The target is Mini-ribonuclease 3 from Bacillota.

Target sequence: MEVAVNTEQVSPLALAYVGDAVYELFVRHYLIKKGVTKVNDLHREAVIFVRATTQAKIIHELEQELTEVERKIVKKGRNAKSGQIPKNTGTIEYRYSTGFESLLGYLYLAGQQERLEEILNRIPELVDKYQGKTVARSEI

Starting minibinder: DEERVTEERLLQLIAQLLELYERLAEAAREDGGDDEEDEIILYFAYFLRRILYRLMRFLQEAQQ

A model of the two together, with the target as the first chain:
């Protein structure tokens, strides 16, 4: 049964922790599926996907496709306090990345697997667009 | 019931993370296991430890 805890009452940072894990799994599984088999290559390519600046761009592009509930979750994550800001990341970009991860955590815990996959499956093309790279079959 | 569903989903996430770590460690051994690969696997082990700690604390709080 997809009866969830009221995930809107789960703290935004707790949702972001869940979303961080969900996203890391997606990215690494995606790269492995596309034929990135060397550990060094996998890590290097995964960092491009998971860094806060990339996540901020992803959520900015997805904003118009989100439902009202999803936008509220992103906003709460964006406004949540955090004690650490990664090196080379502005405070604004870090806040948006936390919003992105909170959305993924929300969808995962709420059991909205089809919606979660719909959003996740958009990410490779969005990353390719903002990196200026053409996704090759054997590399990504 | 709601707490049980959330717990089950978090445990599934933890299991998937552990499985990913095992795949990466196996891949590193097949690649010849140089120092750079060892550092990457160690990084992922620390990442997993951090995530597991946070998720386990989340599970504890959800049960109260």
């Amino acid at each position: 049964m997809e009866v969830a805890v009221n995930t809107e009452q789960v703290s935004p940072l707790a949702l972001a922790y869940v979303g961080d894990a969900v996203y890391e799994l997606f990215v690494r599984h995606y790269l492995i599926k596309k034929g990135v088999t060397k550990v060094n290559d996998l890590h290097r390519e995964a960092v491009i996907f998971v860094r806060a600046t990339t996540q901020a761009k992803i959520i900015h592009e997805l904003e118009q496709e989100l439902t009202e509930v999803e936008r509220k979750i992103v906003k709460k994550g964006r406004n949540a306090k955090s004690g650490q800001i990664p090196k080379n990341t502005g405070t604004i970009e870090y806040r948006y990345s936390t919003g992105f991860e909170s959305l993924l955590g929300y969808l995962y815990l709420a059991g909205q697997q089809e919606r979660l996959e719909e959003i996740l499956n958009r990410i490779p093309e969005l990353v390719d667009k903002y990196q200026g790279k053409t996704v090759a079959r054997s590399e990504i | 019931d709601e707490e049980r569903v959330t717990e089950e989903r978090l445990l599934q996430l933890i299991a998937q993370l552990l499985e990913l770590y095992e795949r990466l460690a196996e891949a590193a051994r097949e690649d010849g296991g140089d120092d750079e690969e060892d550092e990457i696997i160690l990084y992922f082990a620390y990442f997993l430890r951090r995530i597991l700690y946070r998720l386990m604390r989340f599970l504890q709080e959800a049960q109260q």

All structures and binding effects here were computed rather than measured, and they could be mistaken.

## Round 1: Leu13Ile + Leu17Ile + Ile40Leu

The first variant, Leu13Ile + Leu17Ile + Ile40Leu, brought a large loss in predicted binding relative to the starting design. On the binder's first helix, Leu13 had nestled against the target's Ala21, Val22 and Tyr108, and Leu17 against Leu25. Ile40, on the second helix, had met Val39, Asn40 and His43. The variant could not be placed reliably. These swaps preserved size but moved branch points, suggesting that shape mattered, though no single replacement could be blamed.

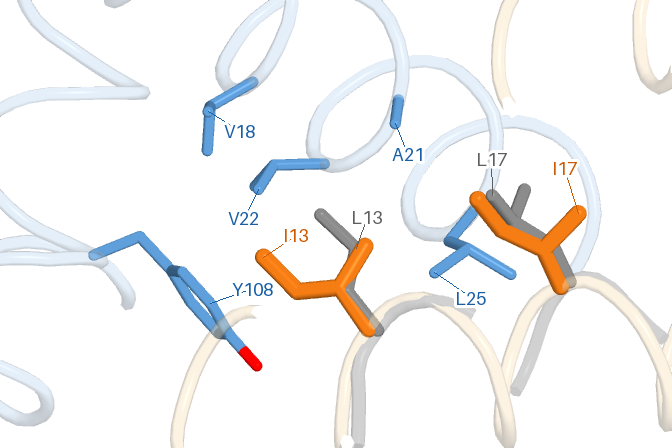
Leu13Ile and Leu17Ile overlaid on the earlier pose near Ala21, Val22, Leu25 and Tyr108, with old side chains gray, new ones orange and target residues blue. Here and below, any dashes link polar atoms that lie close in one sampled model; the description keeps to bonds found in a majority of the models.

## Round 2: Leu17Phe + Leu20Ala + Arg54Ser

With Leu17Phe + Leu20Ala + Arg54Ser, predicted binding was greatly diminished. Leu17 and Leu20 had shared the target's Leu25, Leu20 had also reached Arg28, and Arg54 had leaned on Tyr17. No dependable binding position emerged. Crowding from the new ring or gaps left by the shorter side chains might have been responsible.

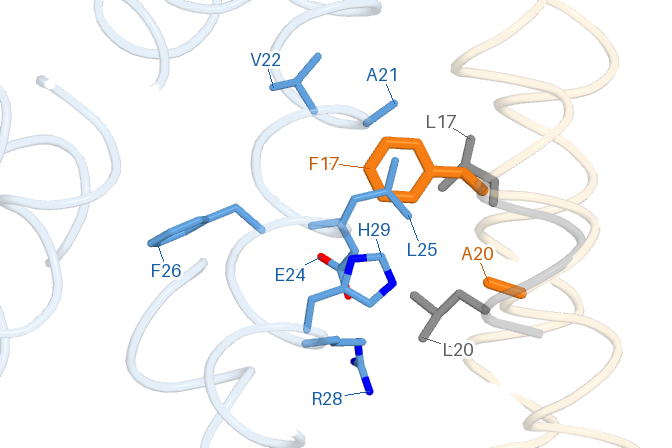
Leu20Ala and Leu17Phe superimposed on the earlier pose around the target's Ala21, Leu25 and Arg28.

## Round 3: Leu13Met

The Leu13Met variant showed sharply reduced binding in the prediction. Leucine's fit against the target's Ala21, Val22 and Tyr108 gave way to an uncertain complex. Methionine is also hydrophobic, but longer and unbranched, so this spot probably favored leucine's particular shape.

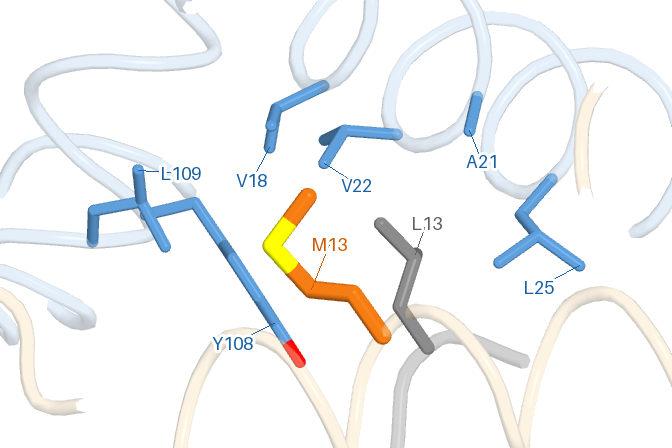
Leu13Met overlaid on the earlier pose among the target's Val18, Ala21, Val22 and Tyr108.

## Round 4: Leu20Ala

With Leu20Ala alone, the modelled bond with the target was far weaker than in the working design, still the starting sequence. The variant had no clear docking position, plausibly because a methyl group could not cover the target's Leu25 and Arg28 as leucine had. This replacement could have accounted for round 2 by itself.

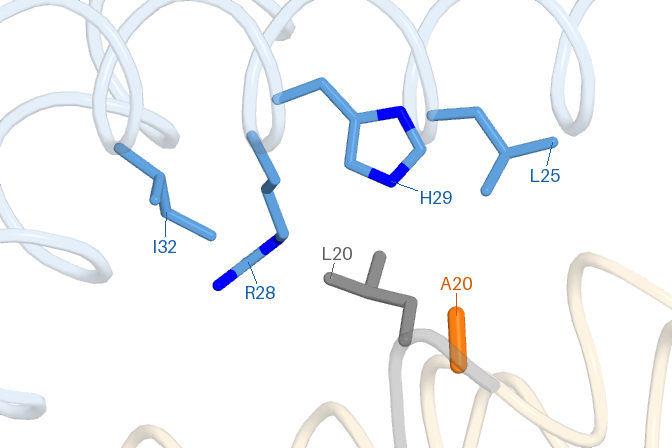
Leu20Ala superimposed on the earlier pose beside the target's Leu25 and Arg28.

## Round 5: Arg54Lys

The Arg54Lys variant's affinity was estimated to be close to that of the working design. Lysine rested against the target's Tyr17 as arginine had, and both offer a long, positively charged side chain that suits an aromatic ring. Arginine stayed.

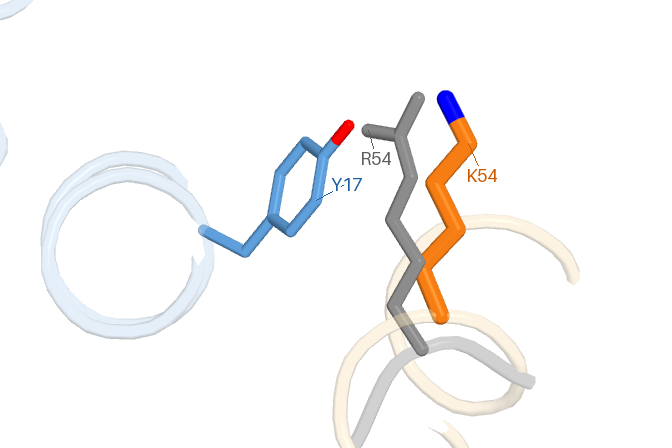
Arg54Lys next to the target's Tyr17.

## Round 6: Arg23Lys

When Arg23Lys was introduced, the predicted complex was about as tight as before. Arg23, on the first helix, had only grazed the target's His29 and Ile32, and lysine made no lasting contact. Those glancing touches apparently contributed little, and the replacement was dropped.

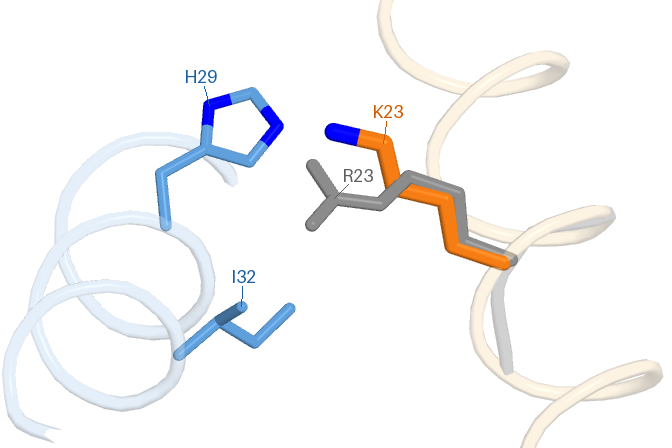
Arg23Lys near the target's His29 and Ile32.

## Round 7: Glu2Asp

For Glu2Asp, the computed result was parity with the working design. At the start of the first helix, glutamate had touched the target's Ala4, whereas the shorter aspartate met Asn6 and formed a hydrogen bond with it. The exchange brought no evident advantage, so Glu2 remained.

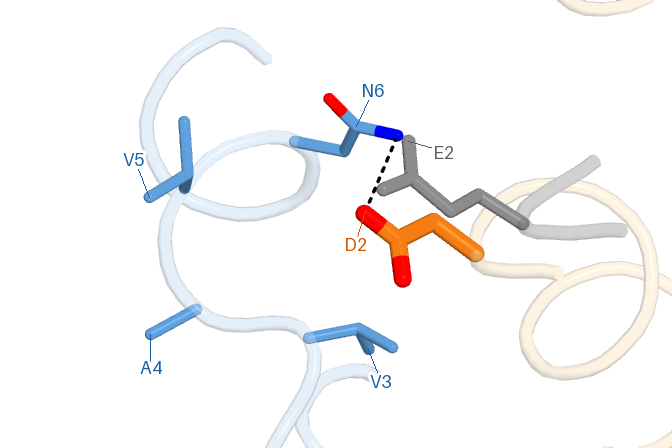
Glu2Asp alongside the target's Val3, Ala4, Val5 and Asn6.

## Round 8: Thr6Leu + Glu37Ala + Ile40Val

With Thr6Leu + Glu37Ala + Ile40Val, predicted binding was enhanced, and this became the working design. Thr6 had only brushed the target's Leu109, while leucine settled against it in a natural hydrophobic pairing. On the second helix, Ala37 retained just a trace of glutamate's contact with Val39, and Val40 kept Val39 and His43 but let go of Asn40. The binder's Arg9 also shifted a hydrogen bond from the backbone of Tyr108 to that of Leu109. The three replacements were not tried separately, so they shared the credit.

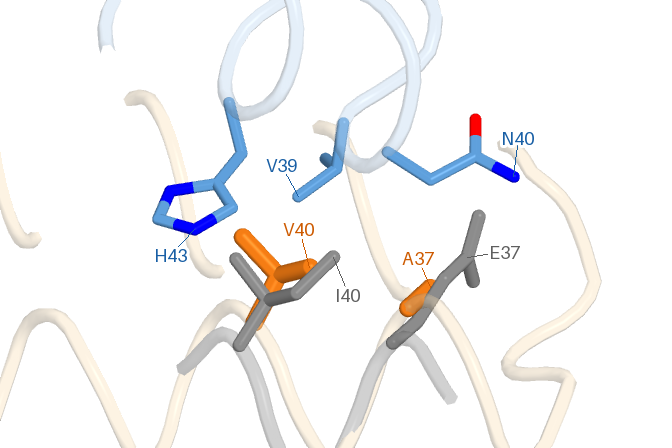
Ile40Val and Glu37Ala facing the target's Val39, Asn40 and His43.

## Round 9: Ile41Val

The Ile41Val variant showed essentially unchanged binding in the model. Both side chains merely skimmed the target's Val39 from the second helix, so losing a carbon probably cost little. Ile41 was retained.

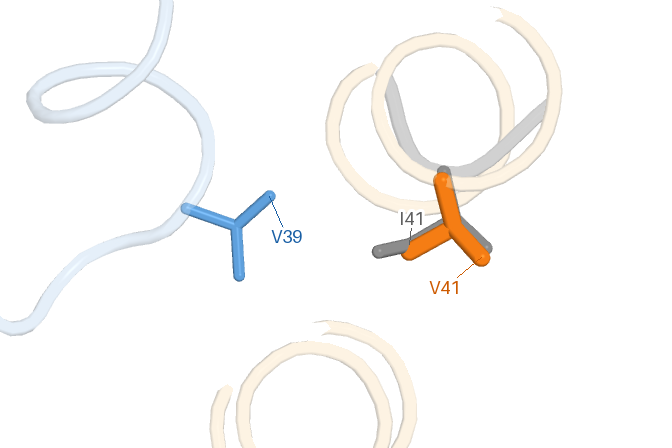
Ile41Val near the target's Val39.

## Round 10: Leu10Glu

In the Leu10Glu variant, the bond with the target was predicted to be much weaker than in the working design. Leu10 had sat against the target's Leu109, and with glutamate the binder found no convincing placement. The likely penalty was pressing a charge, which prefers water, against a hydrophobic surface.

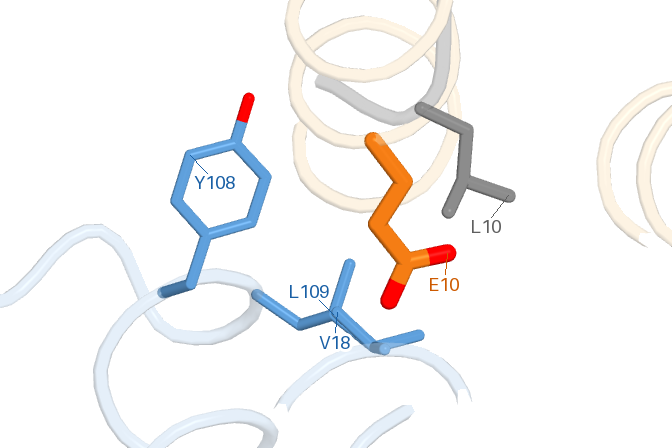
Leu10Glu overlaid on the earlier pose by the target's Val18, Tyr108 and Leu109.

## Round 11: Ala27Met

The Ala27Met variant's affinity was estimated to be higher than that of the working design, and the replacement was kept. Late in the first helix, alanine had scarcely reached the target's Thr37 and Val39. Methionine engaged both, along with Ile32 and Leu42. Its long, flexible chain seemed to fill a largely hydrophobic space that alanine had left open, even as the binder's Leu6 lost its hold on Leu109.

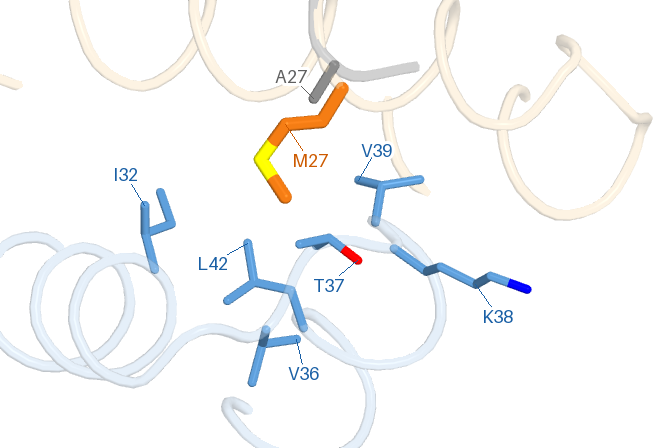
Ala27Met among the target's Ile32, Thr37, Val39 and Leu42.

## Round 12: Phe58Glu

When Phe58Glu was introduced, the predicted complex was far weaker. Late in the second helix, the phenylalanine ring had covered the target's Val10, Ala14, Val18 and Leu109. The variant had no trustworthy binding position, presumably because a smaller, charged side chain made a poor partner for this nonpolar patch.

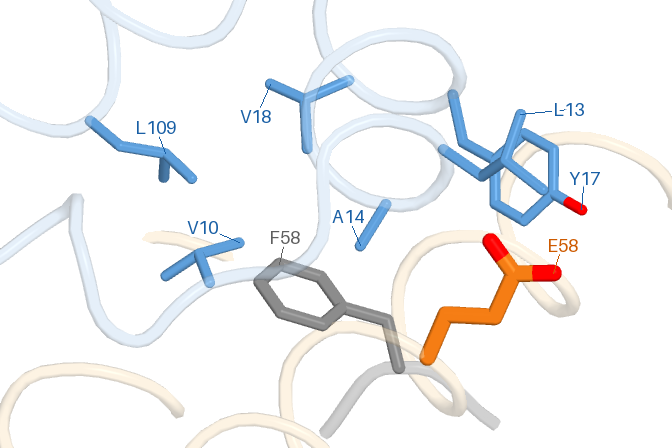
Phe58Glu superimposed on the earlier pose against the target's Val10, Ala14, Val18 and Leu109.

## Round 13: Ile51Glu

Ile51Glu came out level with the working design in predicted binding. Isoleucine, midway along the second helix, had lain against the target's Asp20, and glutamate put a second negative charge close to it. Repulsion would have been expected, and the contacts did not clearly explain the tolerance, although the binder's Leu6 regained Leu109. Isoleucine stayed.

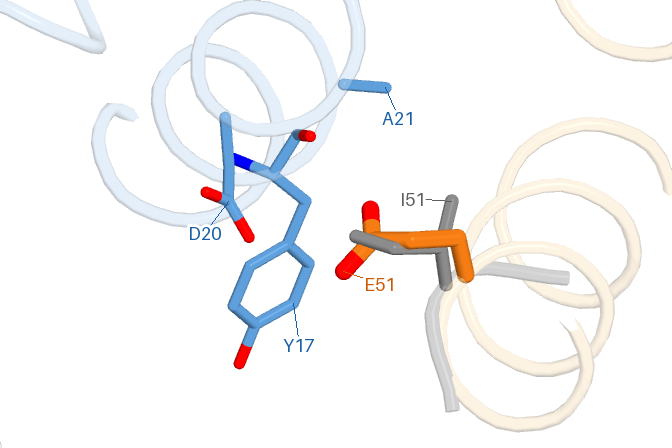
Ile51Glu near the target's Tyr17, Asp20 and Ala21.

## Round 14: Leu24Ala

With Leu24Ala, predicted binding was diminished. Leu24, on the first helix, had lightly touched the target's Arg28, Val39 and Leu42, and alanine kept only a faint contact with Val39. The leucine may have helped seal the interface or support the binder's fold, and it was left in place.

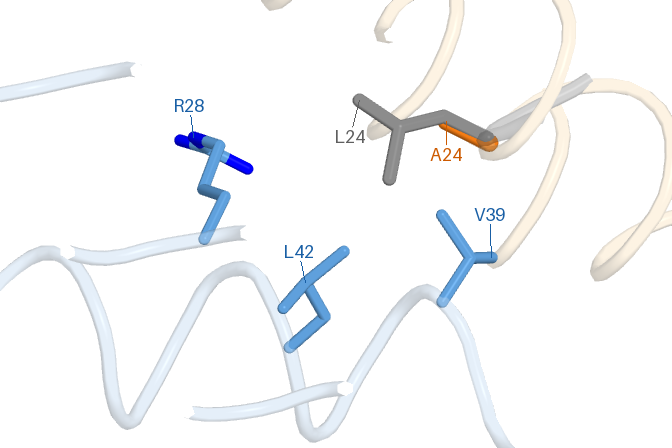
Leu24Ala facing the target's Arg28, Val39 and Leu42.

## Round 15: Ala62Leu

The Ala62Leu variant showed improved binding in the prediction and became the working design. Neither residue, near the end of the second helix, made a persistent contact with the target. Elsewhere, the binder's Leu6 returned to Leu109, Arg9 formed a hydrogen bond with the backbone of Met1, and Ile51 reached Tyr17. The benefit may have been indirect, perhaps through a change in how the helices sat together.

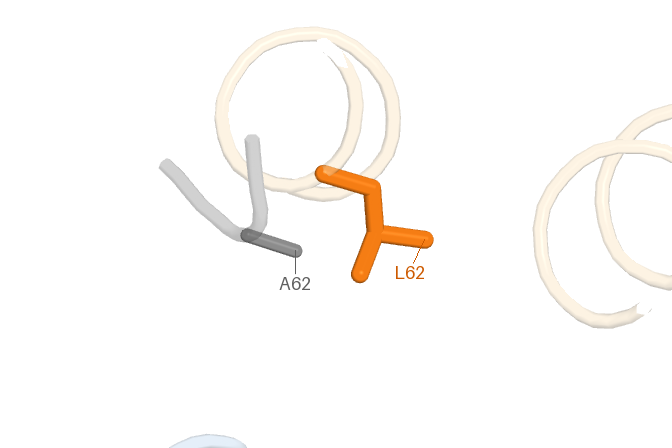
Ala62Leu, with no target residue close enough to be drawn.

## Round 16: Phe58Gln

In the Phe58Gln variant, the modelled bond with the target was weaker than in the working design. Glutamine only grazed the target's Gln9, Val10 and Ala14, giving up the ring's contacts with Val18 and Leu109. The binder's links from Arg9 to Met1 and Ile51 to Tyr17 also disappeared. Since even a neutral polar residue fell short, lost hydrophobic coverage probably mattered at this position, beyond any cost of glutamate's charge in round 12.

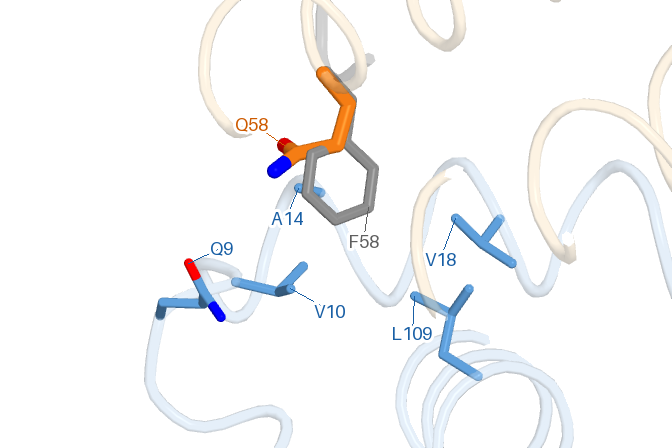
Phe58Gln near the target's Gln9, Val10, Ala14, Val18 and Leu109.

## The final design

The best design was the one from round 15, carrying Thr6Leu + Ala27Met + Glu37Ala + Ile40Val + Ala62Leu. It was predicted to bind far better than the start, with a confidently modelled interface.

Final sequence: DEERVLEERLLQLIAQLLELYERLAEMAREDGGDDEADEVILYFAYFLRRILYRLMRFLQELQQ

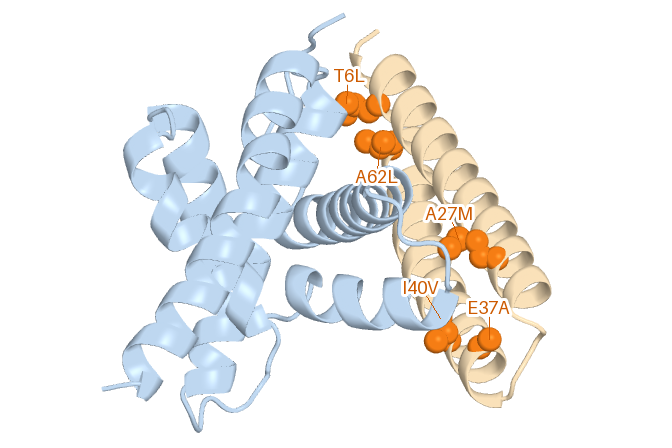
The whole final complex, with the target pale blue, the binder pale orange and side chains that differ from the start as orange spheres.

## What this target wants

The predictions favored well-fitted hydrophobic side chains along the binder's first helix: Leu10 against the target's Leu109, Leu13 against Val18, Ala21, Val22 and Tyr108, and Leu20 against Leu25 and Arg28. Further along, they favored keeping Leu24 and placing a long nonpolar residue, Met27, among the target's Ile32, Thr37, Val39 and Leu42. On the second helix, Phe58 supplied a broad nonpolar cover for Val10, Ala14, Val18 and Leu109.

Leu6, Ala37 and Val40 were favored as a set, and Leu62 without any steady contact of its own. Binder positions 2, 23, 41 and 54 tolerated conservative replacements, and 51 even accepted glutamate. The changes to avoid, according to the predictions, were a negative charge at 10, a charged or polar residue at 58, trimming 20 or 24 to alanine, and reshaping Leu13, even with another hydrophobic side chain such as methionine.